What is the target, and where does the binder sit? The target is a peptidyl-prolyl cis-trans isomerase from Archaea, one of a family of enzymes that speed the cis-trans flip of peptide bonds next to proline. Structures and outcomes here are all computed; nothing has been measured, so whether any design truly binds is unknown.

Target sequence: MKTAKNGDKVKVEYTLTLDDGQVVDTSKGRDPLEFTLGEGHVIKGFNDAVVGMKVNEEKDFKVEPKDGYGEPRPDMKLKLPRQNLSKEQTPQVGMIIGMTMQDGRKAMGKIFEVTEEHLGIDLNHPLAGEVLNFHIKLISF

Starting binder, a 79-residue minibinder: SEEEKEKLLEELKEKLKEFLKFLSKFKGVDVTIYIYEEDGKLDIEIFYNMDESEYSIIDYNELRKKHDEIFDVVIKLRQ

The two are predicted to dock like this:
């Protein structure tokens, strides 16, 4: 029986839920997720789970943060003075902002707080710290 | 040099085009890009709101990659 291996271009249907049962992402209503195994296109835990699957095989598995999006880091939550933004900006909580920092590094994060003095920007991945529960079906390779 | 700066500006233009083309596949994405010069240095601020229900695992990874590619060029232009 043929099984998927690194280097194969695969199509996978998936549903991602958190431990409370909340669905936070799914391929339902969209084309199956298409990617090449072993190329770093998806998190390690997802890639590793697909390796060895047969076409039409279904699988349930958990991905711990270390193999997913990592643990949330408090040092990835930054306070930026309002003066660091151009005067044309109208920042709002929930927006994603991409910018350079004063030390020359790049930053991309979600605004979680806006005050008269600063912006709070969270550079963590939205799913950092979460255990990811996947149901997948290998469609083709 | 002016030659290197022109080359980097053309690269930035191409990266922004790729980024906008990628974003066009999503519904409900609002994007504002501010390009300005401060103290003789180019800078870019990108604000966008994306409905998390509209993207997949690979889409999110690709978004971050394209964002990083844009800002890698910006950083070089600022040197």
């Amino acid at each position: 029986m043929k099984t998927a291996k690194n280097g194969d271009k695969v199509k996978v249907e998936y549903t991602l839920t958190l431990d409370d049962g909340q669905v936070v992402d799914t391929s339902k209503g969209r084309d199956p997720l298409e990617f090449t195994l072993g190329e770093g296109h998806v998190i390690k835990g997802f890639n590793d789970a697909v390796v060895g699957m047969k076409v039409n095989e279904e699988k349930d598995f958990k991905v711990e943060p270390k193999d997913g999006y990592g643990e949330p880091r408090p040092d990835m939550k930054l306070k930026l003075p309002r003066q660091n933004l151009s005067k044309e900006q109208t920042p709002q909580v929930g927006m994603i902002i991409g910018m350079t920092m004063q030390d020359g590094r790049k930053a991309m994060g979600k605004i979680f707080e806006v005050t008269e003095e600063h912006l709070g920007i969270d550079l963590n991945h939205p799913l950092a710290g979460e255990v990811l529960n996947f149901h997948i079906k290998l469609i083709s390779f | 040099s002016e030659e290197e700066k022109e080359k980097l500006l053309e690269e930035l233009k191409e990266k922004l085009k790729e980024f906008l083309k990628f974003l066009s596949k999503f519904k409900g994405v609002d994007v504002t890009i501010y390009i300005y010069e401060e103290d003789g240095k180019l800078d870019i601020e990108i604000f966008y709101n994306m409905d998390e229900s509209e993207y997949s695992i690979i889409d999110y990874n690709e978004l971050r990659k394209k964002h990083d590619e844009i800002f890698d060029v910006v950083i070089k232009l600022r040197q």

The site mixes greasy target residues, such as Leu33, Phe46, Ile96 and Met108, with the positive charges of Lys106 and Lys110. The binder meets it with two strands, a loop and its second helix. The starting design is the first baseline; a variant replaces it only when its predicted binding is better.

What happens when two helix 2 residues of the binder change together, tyrosine 60 to asparagine and leucine 63 to methionine?

Prediction: predicted binding is reduced, and the baseline stays. In the baseline, Tyr60 rests against the target's His125 and Pro126, and Leu63 against its Met108. The variant's modelled pose is too uncertain to read new contacts. Asparagine is smaller and more polar than tyrosine, which may cost contact with Pro126, but the two replacements are not separated.

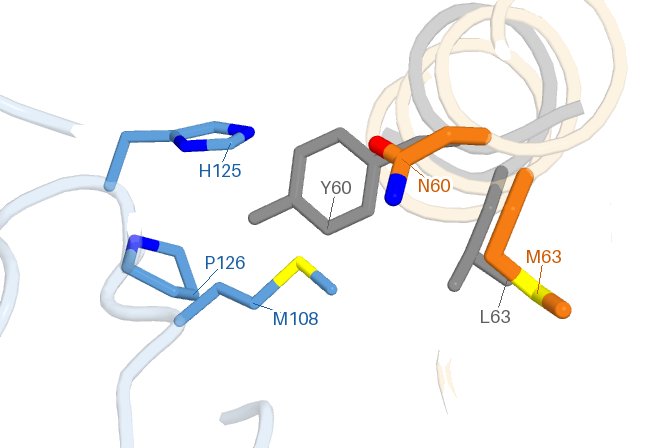
Tyrosine 60 to asparagine and leucine 63 to methionine, near target residues Met108, His125 and Pro126; the old side chain is gray, the new one orange and the target's residues blue. Each close-up shows one of several predicted models, with close polar atoms joined by dashes; the text counts only contacts that most of the models share.

What if, also on helix 2, isoleucine 58 goes to phenylalanine and aspartate 68 to phenylalanine?

Prediction: the modelled interface improves by a large margin, and both replacements are carried into the baseline. Ile58 touches the target's Leu33 and His41; Phe58 instead reaches Tyr14, Leu33, Val42 and Phe46. Phe68 keeps the contact with Lys106 and adds Met108. Larger aromatic side chains probably bury more greasy surface here, though the shares of the two are unknown.

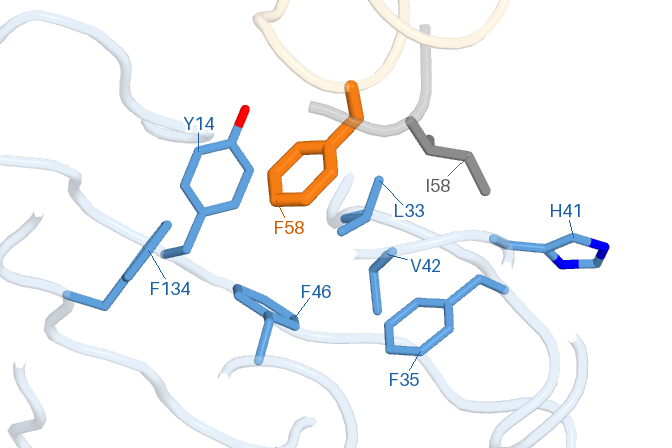
Isoleucine 58 to phenylalanine, among target residues Tyr14, Leu33, Val42 and Phe46.

Does the baseline gain from three replacements, aspartate 43 to tyrosine and glutamate 45 to proline on strand 2, with isoleucine 57 to threonine on helix 2?

Prediction: no, predicted binding is reduced, and none is kept. Asp43 loses its hydrogen bond to the target's Thr100, and Tyr43 only grazes that area. Glu45 gives up its hydrogen bond to the backbone of Ser86, which proline's side chain cannot make. Thr57 keeps the backbone hydrogen bond to Asp25 but no longer lies against His125 and Leu127. Any of these losses could contribute.

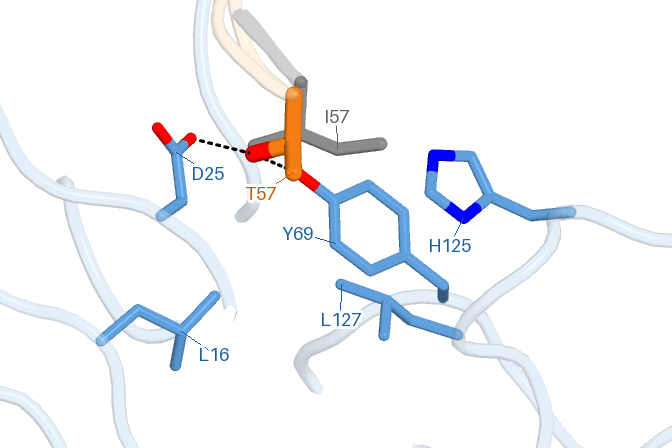
Isoleucine 57 to threonine, near target residues Asp25, Tyr69, His125 and Leu127.

How does the baseline respond to isoleucine 44 to methionine on strand 2 and asparagine 61 to aspartate on helix 2?

Prediction: predicted binding is essentially unchanged, so the baseline stands. Residue 44 makes only light contact with the target's Gly98, Met99 and Thr100, before and after. Asp61 keeps Asn61's hydrogen bonds to Tyr69 and His125. The two side chains are close in size and both polar, which may be why the swap is tolerated.

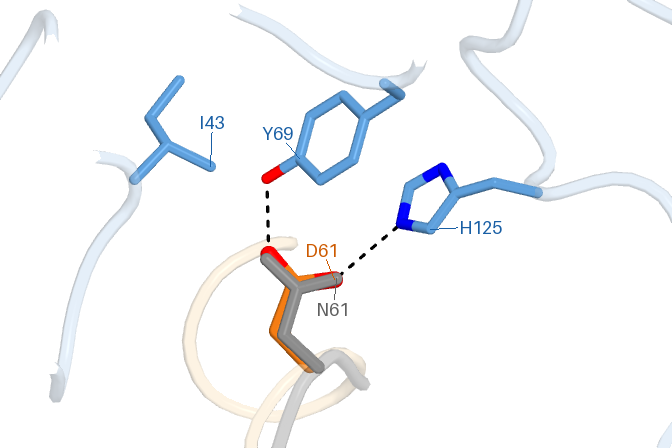
Asparagine 61 to aspartate, near target residues Tyr69 and His125.

What about two more helix 2 replacements, phenylalanine 58 to histidine and aspartate 72 to glutamine?

Prediction: the predicted effect is strongly negative, and the baseline holds. Phe58 fills a greasy patch of Tyr14, Leu33, Val42 and Phe46, while Asp72 forms a salt bridge with the target's Lys106. No reliable pose emerges for the variant. Histidine is more polar than phenylalanine, and glutamine has no charge to offer Lys106; either may be to blame.

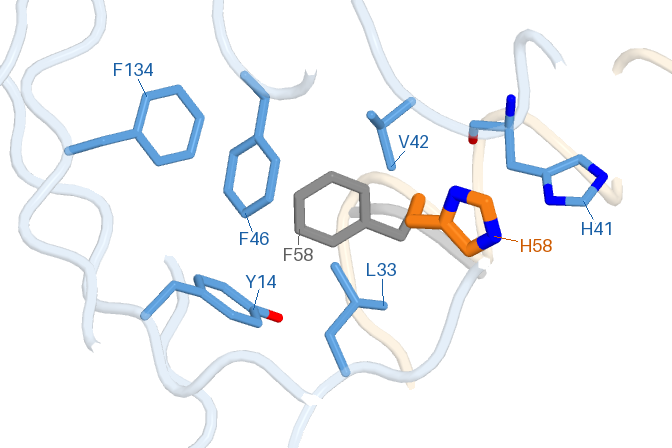
Phenylalanine 58 to histidine, laid onto the earlier design's pose, with target residues Tyr14, Leu33, Val42 and Phe46.

Can the binder take four replacements at once: aspartate 43 to alanine, phenylalanine 47 to asparagine and tyrosine 48 to phenylalanine on strand 2, and leucine 63 to isoleucine on helix 2?

Prediction: the modelled interface deteriorates, and all four are dropped. Ala43 loses the hydrogen bond to Thr100. Phe47 lies against the target's Gln89, Met95 and Ile97, but Asn47 keeps only Ile97, plausibly because it is smaller and polar. Phe48 retains all of Tyr48's contacts, whereas Ile63 touches Met108 only lightly. The blame cannot be divided.

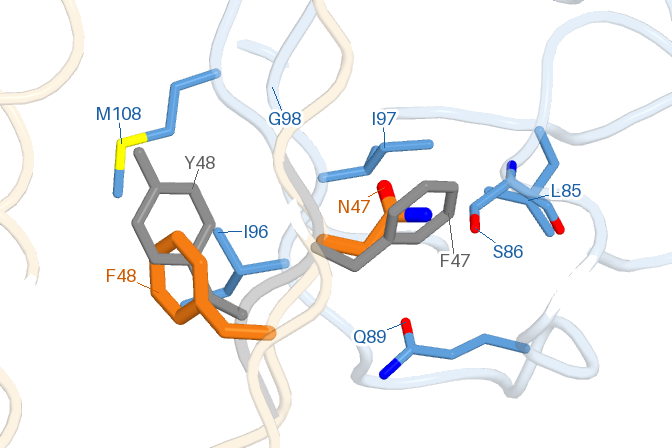
Phenylalanine 47 to asparagine and tyrosine 48 to phenylalanine, near target residues Gln89, Ile96, Ile97 and Met108.

What follows from aspartate 43 to glutamine on strand 2 together with arginine 64 to isoleucine on helix 2?

Prediction: predicted binding is greatly reduced, leaving the baseline as it is. Asp43 starts with a hydrogen bond to Thr100, and Arg64 lies along the target's Met108. The variant gives no dependable pose, so its contacts cannot be compared. Glutamine removes a negative charge at a site that holds Lys106, a possible but unproven cause.

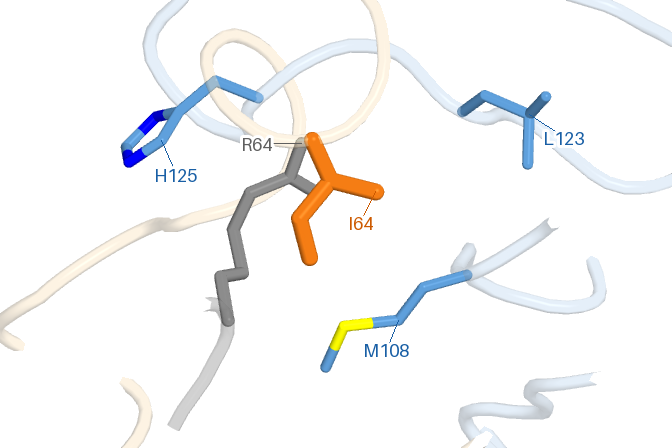
Arginine 64 to isoleucine, laid onto the earlier design's pose, with target residues Met108, Leu123 and His125.

And phenylalanine 47 to leucine on strand 2, with glutamate 52 to glutamine in the loop after it?

Prediction: predicted binding stays about the same, so neither replacement is adopted. Leu47 holds Gln89, Met95 and Ile97 and also reaches the target's Pro91; it remains greasy, which probably suits these neighbors. Gln52 loses the salt bridge with Lys110 and only brushes Arg30. The pair comes out level, but the separate effects stay hidden.

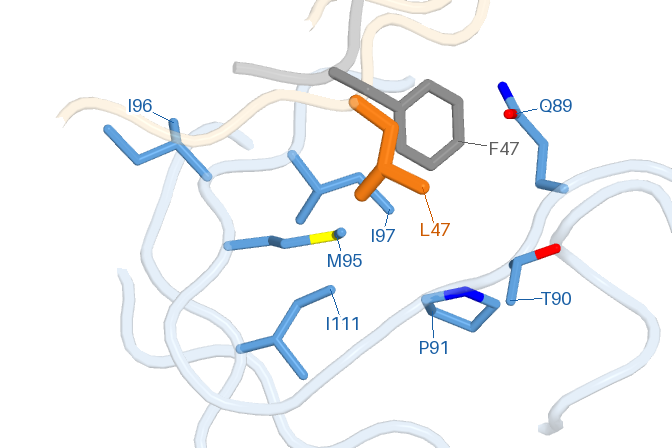
Phenylalanine 47 to leucine, near target residues Gln89, Pro91, Met95 and Ile97.

How does the design fare with tyrosine 34 to glutamate on strand 1 and tyrosine 55 to alanine in the loop before helix 2?

Prediction: predicted binding falls sharply, and the baseline remains. Tyr34 lies against the target's Ser86, Glu88 and Gln89; Glu34 makes only passing contacts, and Glu45 nearby loses its hold on Ser86. A negative side chain close to the target's Glu88 is likely unfavorable. Tyr55 makes light contacts, fewer still as alanine, so its part is unclear.

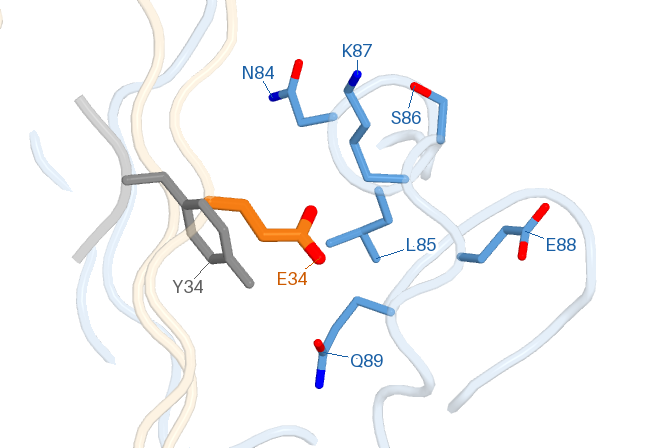
Tyrosine 34 to glutamate, near target residues Ser86, Lys87, Glu88 and Gln89.

What do glutamate 52 to lysine and tyrosine 55 to isoleucine, both in the loop, do alongside phenylalanine 58 to isoleucine on helix 2?

Prediction: the predicted effect is strongly negative, and the baseline is kept. Glu52 pairs with the target's Lys110, and Phe58 sits among Tyr14, Leu33, Val42 and Phe46. The variant has no trustworthy pose. Lysine would set like charges near each other at Lys110, and isoleucine is smaller than phenylalanine; both are plausible causes, and neither is isolated.

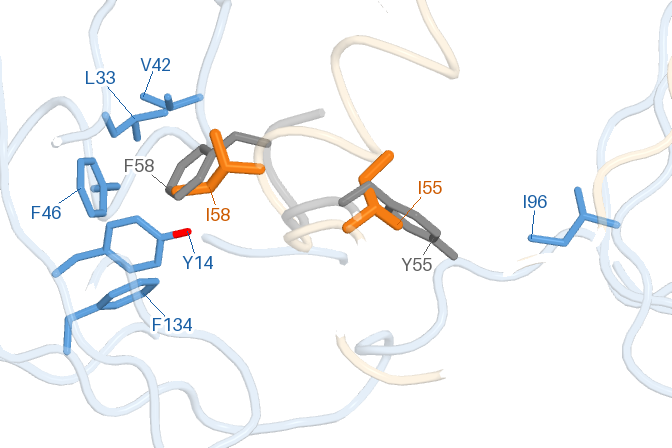
Phenylalanine 58 to isoleucine and tyrosine 55 to isoleucine, near target residues Leu33, Val42, Phe46 and Ile96.

Is there room for isoleucine 46 to valine on strand 2 and arginine 64 to glutamine on helix 2?

Prediction: predicted binding is reduced, so the baseline does not change. Yet Val46 keeps the backbone hydrogen bonds with the target's Gly98, and Gln64 still rests on Met108. Nearby, Phe47 loses Met95 and Tyr48 loses Met108, while Tyr60 gains Met108. These mixed shifts do not clearly explain the drop.

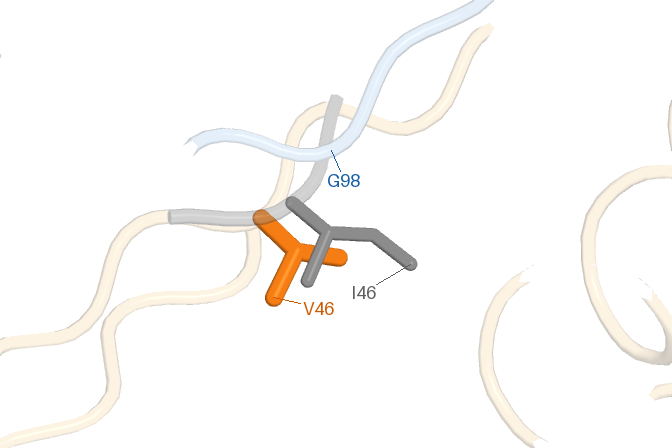
Isoleucine 46 to valine, beside target residue Gly98.

What if phenylalanine 47 on strand 2 goes to aspartate and asparagine 61 on helix 2 to glutamate?

Prediction: the modelled interface deteriorates badly, and both replacements are discarded. Asp47 gains a salt bridge with the target's Lys87 and a hydrogen bond to the backbone of Gly98, but gives up Gln89 and Met95. Glu61 keeps His125 and loses its hydrogen bond to Tyr69. A charge among greasy residues probably costs more than the new polar bonds return, though Glu61 may contribute.

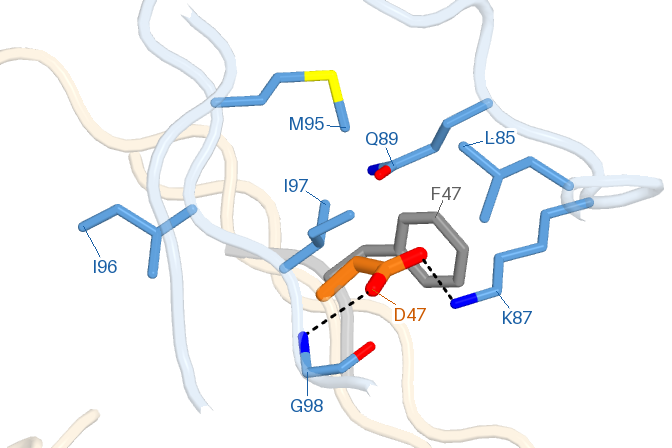
Phenylalanine 47 to aspartate, near target residues Lys87, Gln89, Met95 and Gly98.

How does the baseline take serine 56 to aspartate, in the loop, with phenylalanine 58 to valine on helix 2?

Prediction: predicted binding is far worse, and the baseline survives unchanged. Ser56 has only slight contact with the target's Tyr14, Asp25 and Arg30, while Phe58 covers Tyr14, Leu33, Val42 and Phe46. The new pose is not settled enough to describe. Valine's smaller size may leave that greasy patch underfilled, but Asp56 changes too.

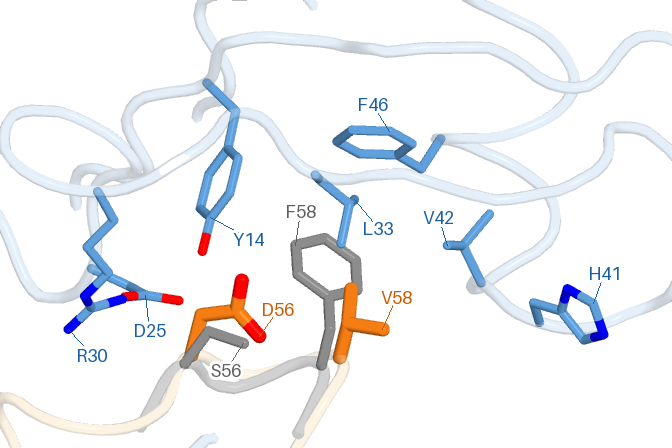
Phenylalanine 58 to valine and serine 56 to aspartate, laid onto the earlier design's pose, with target residues Asp25, Arg30, Leu33 and Phe46.

What comes of phenylalanine 47 to leucine on strand 2, joined by lysine 65 to arginine and phenylalanine 71 to leucine on helix 2?

Prediction: predicted binding is improved, and all three enter the baseline. Leu47 keeps the contacts with Gln89, Met95 and Ile97, and Leu71 keeps those with the target's Met99 and Lys106. Arg65 newly lies against His41, where Lys65 has no steady contact. That addition may help, but the gain belongs to the set.

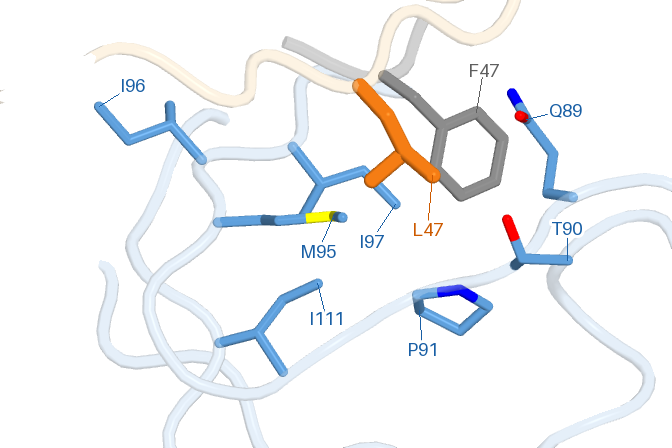
Phenylalanine 47 to leucine, near target residues Gln89, Pro91, Met95 and Ile97.

Next on strand 2, what do leucine 42 to isoleucine and tyrosine 48 to methionine bring?

Prediction: the modelled interface improves again, and both replacements join the baseline. Residue 42 has no steady target contact in either form. Met48 keeps the backbone hydrogen bonds with Ile96 and its place against that residue, but lets go of the target's Met108. The contacts therefore do not account for the gain.

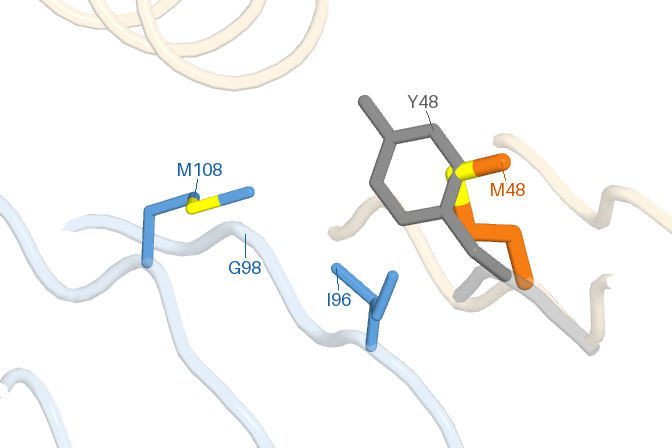
Tyrosine 48 to methionine, near target residues Ile96, Gly98 and Met108.

Does it matter if tyrosine 34 on strand 1 goes to histidine and arginine 78, near the end of helix 2, to lysine?

Prediction: hardly, since predicted binding is about the same and the baseline keeps Tyr34 and Arg78. His34 trades packing against the target's Ser86 and Glu88 for a hydrogen bond to Ser86. Lys78 gains one to Thr100. Histidine, like tyrosine, is aromatic and can hydrogen-bond, which may explain why it is tolerated.

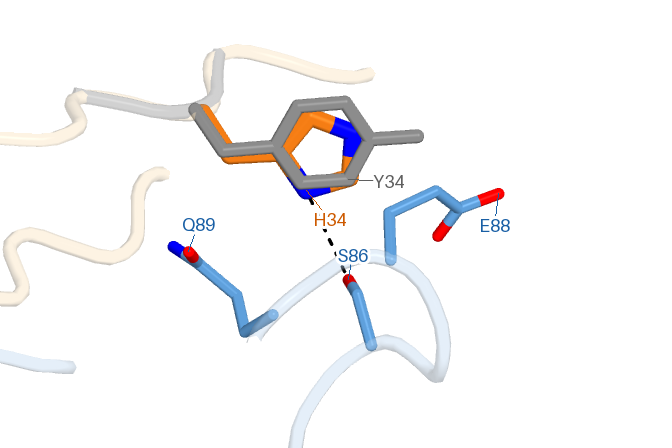
Tyrosine 34 to histidine, near target residues Ser86, Glu88 and Gln89.

What is the combined effect of glutamate 45 to glutamine on strand 2, tyrosine 55 to isoleucine in the loop, and asparagine 61 to aspartate and histidine 67 to leucine on helix 2?

Prediction: the predicted effect is positive, and all four are carried forward. Gln45 hydrogen-bonds to the backbone of the target's Asn84 and Ser86 and still touches Leu85. Asp61 keeps its bonds to Tyr69 and His125, while Ile55 makes only slight contact. Leu67 holds Met108 and adds Gly98; a greasy side chain plausibly suits Met108, but no single replacement can claim the gain.

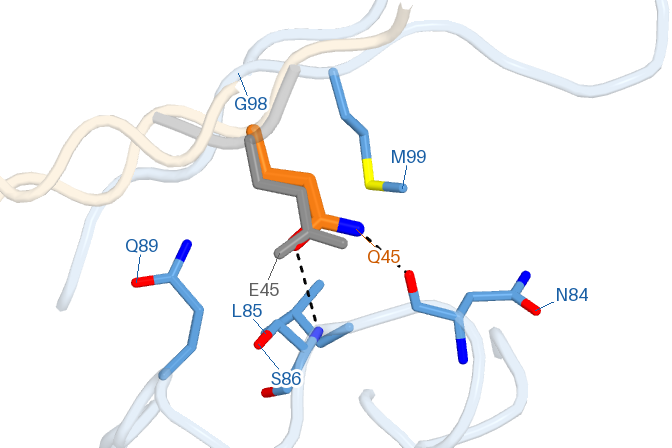
Glutamate 45 to glutamine, near target residues Asn84, Leu85, Ser86 and Gln89.

How does that baseline handle aspartate 43 to proline on strand 2, serine 56 to histidine in the loop, and isoleucine 57 to leucine and phenylalanine 68 to tyrosine on helix 2?

Prediction: predicted binding is greatly reduced, and the baseline stays put. Pro43 loses the hydrogen bond to Thr100, which its side chain cannot make. The other three still engage the target: His56 gains hydrogen bonds to Asp25 and Arg30, Leu57 keeps its backbone bond to Asp25 but leaves His125, and Tyr68 bonds to the backbone of Met108. The lost Asp43 contact may matter, but the cause is not isolated.

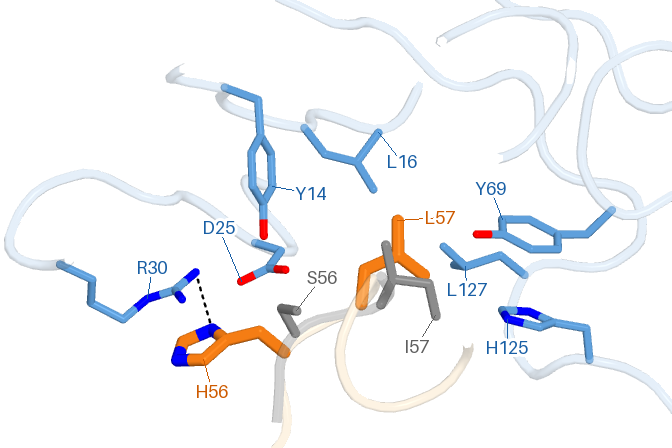
Isoleucine 57 to leucine and serine 56 to histidine, near target residues Asp25, Arg30, His125 and Leu127.

Which design is best overall? It is the baseline that includes Gln45, Ile55, Asp61 and Leu67, and its predicted binding is far better than that of the starting design.

Best design: SEEEKEKLLEELKEKLKEFLKFLSKFKGVDVTIYIYEEDGKIDIQILMNMDESEISIFDYDELRRKLFEILDVVIKLRQ

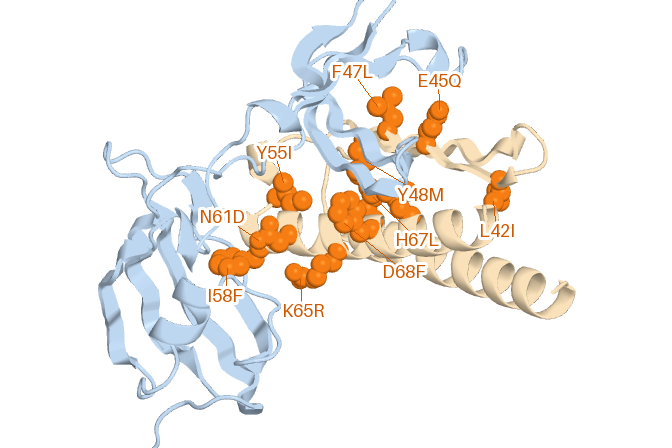
The whole final complex, with the target pale blue, the binder pale orange, and the side chains that differ from the start shown as orange spheres.

What does this target want from a binder?

Prediction: the models favor a large aromatic at position 58, against Tyr14, Leu33, Val42 and Phe46. Phenylalanine arrives there in a much improved variant, and those with histidine, isoleucine or valine all fall far, though never alone. Position 47 favors a greasy side chain, phenylalanine or leucine, against Gln89, Met95 and Ile97; asparagine and aspartate appear only in weaker variants.

Acids look worth keeping near the target's lysines: Asp72 by Lys106 and Glu52 by Lys110, where lysine is best avoided, although glutamine at 52 once passes without net loss. Asp43, bonded to Thr100, also seems worth keeping, since all four variants that replace it do worse, always with other changes present.

Elsewhere on helix 2, Tyr60, Leu63, Leu67, Phe68 and Leu71 supply greasy contact around Met108, Lys106 and Pro126, and Ile57 does so near His125 and Leu127. Position 61 accepts asparagine or aspartate facing Tyr69 and His125. On the strands, position 34 accepts tyrosine or histidine but probably not glutamate, and position 45 favors a side chain that can hydrogen-bond to Ser86, not proline. Because every variant combines replacements, these are leanings of the predictions, not proven rules.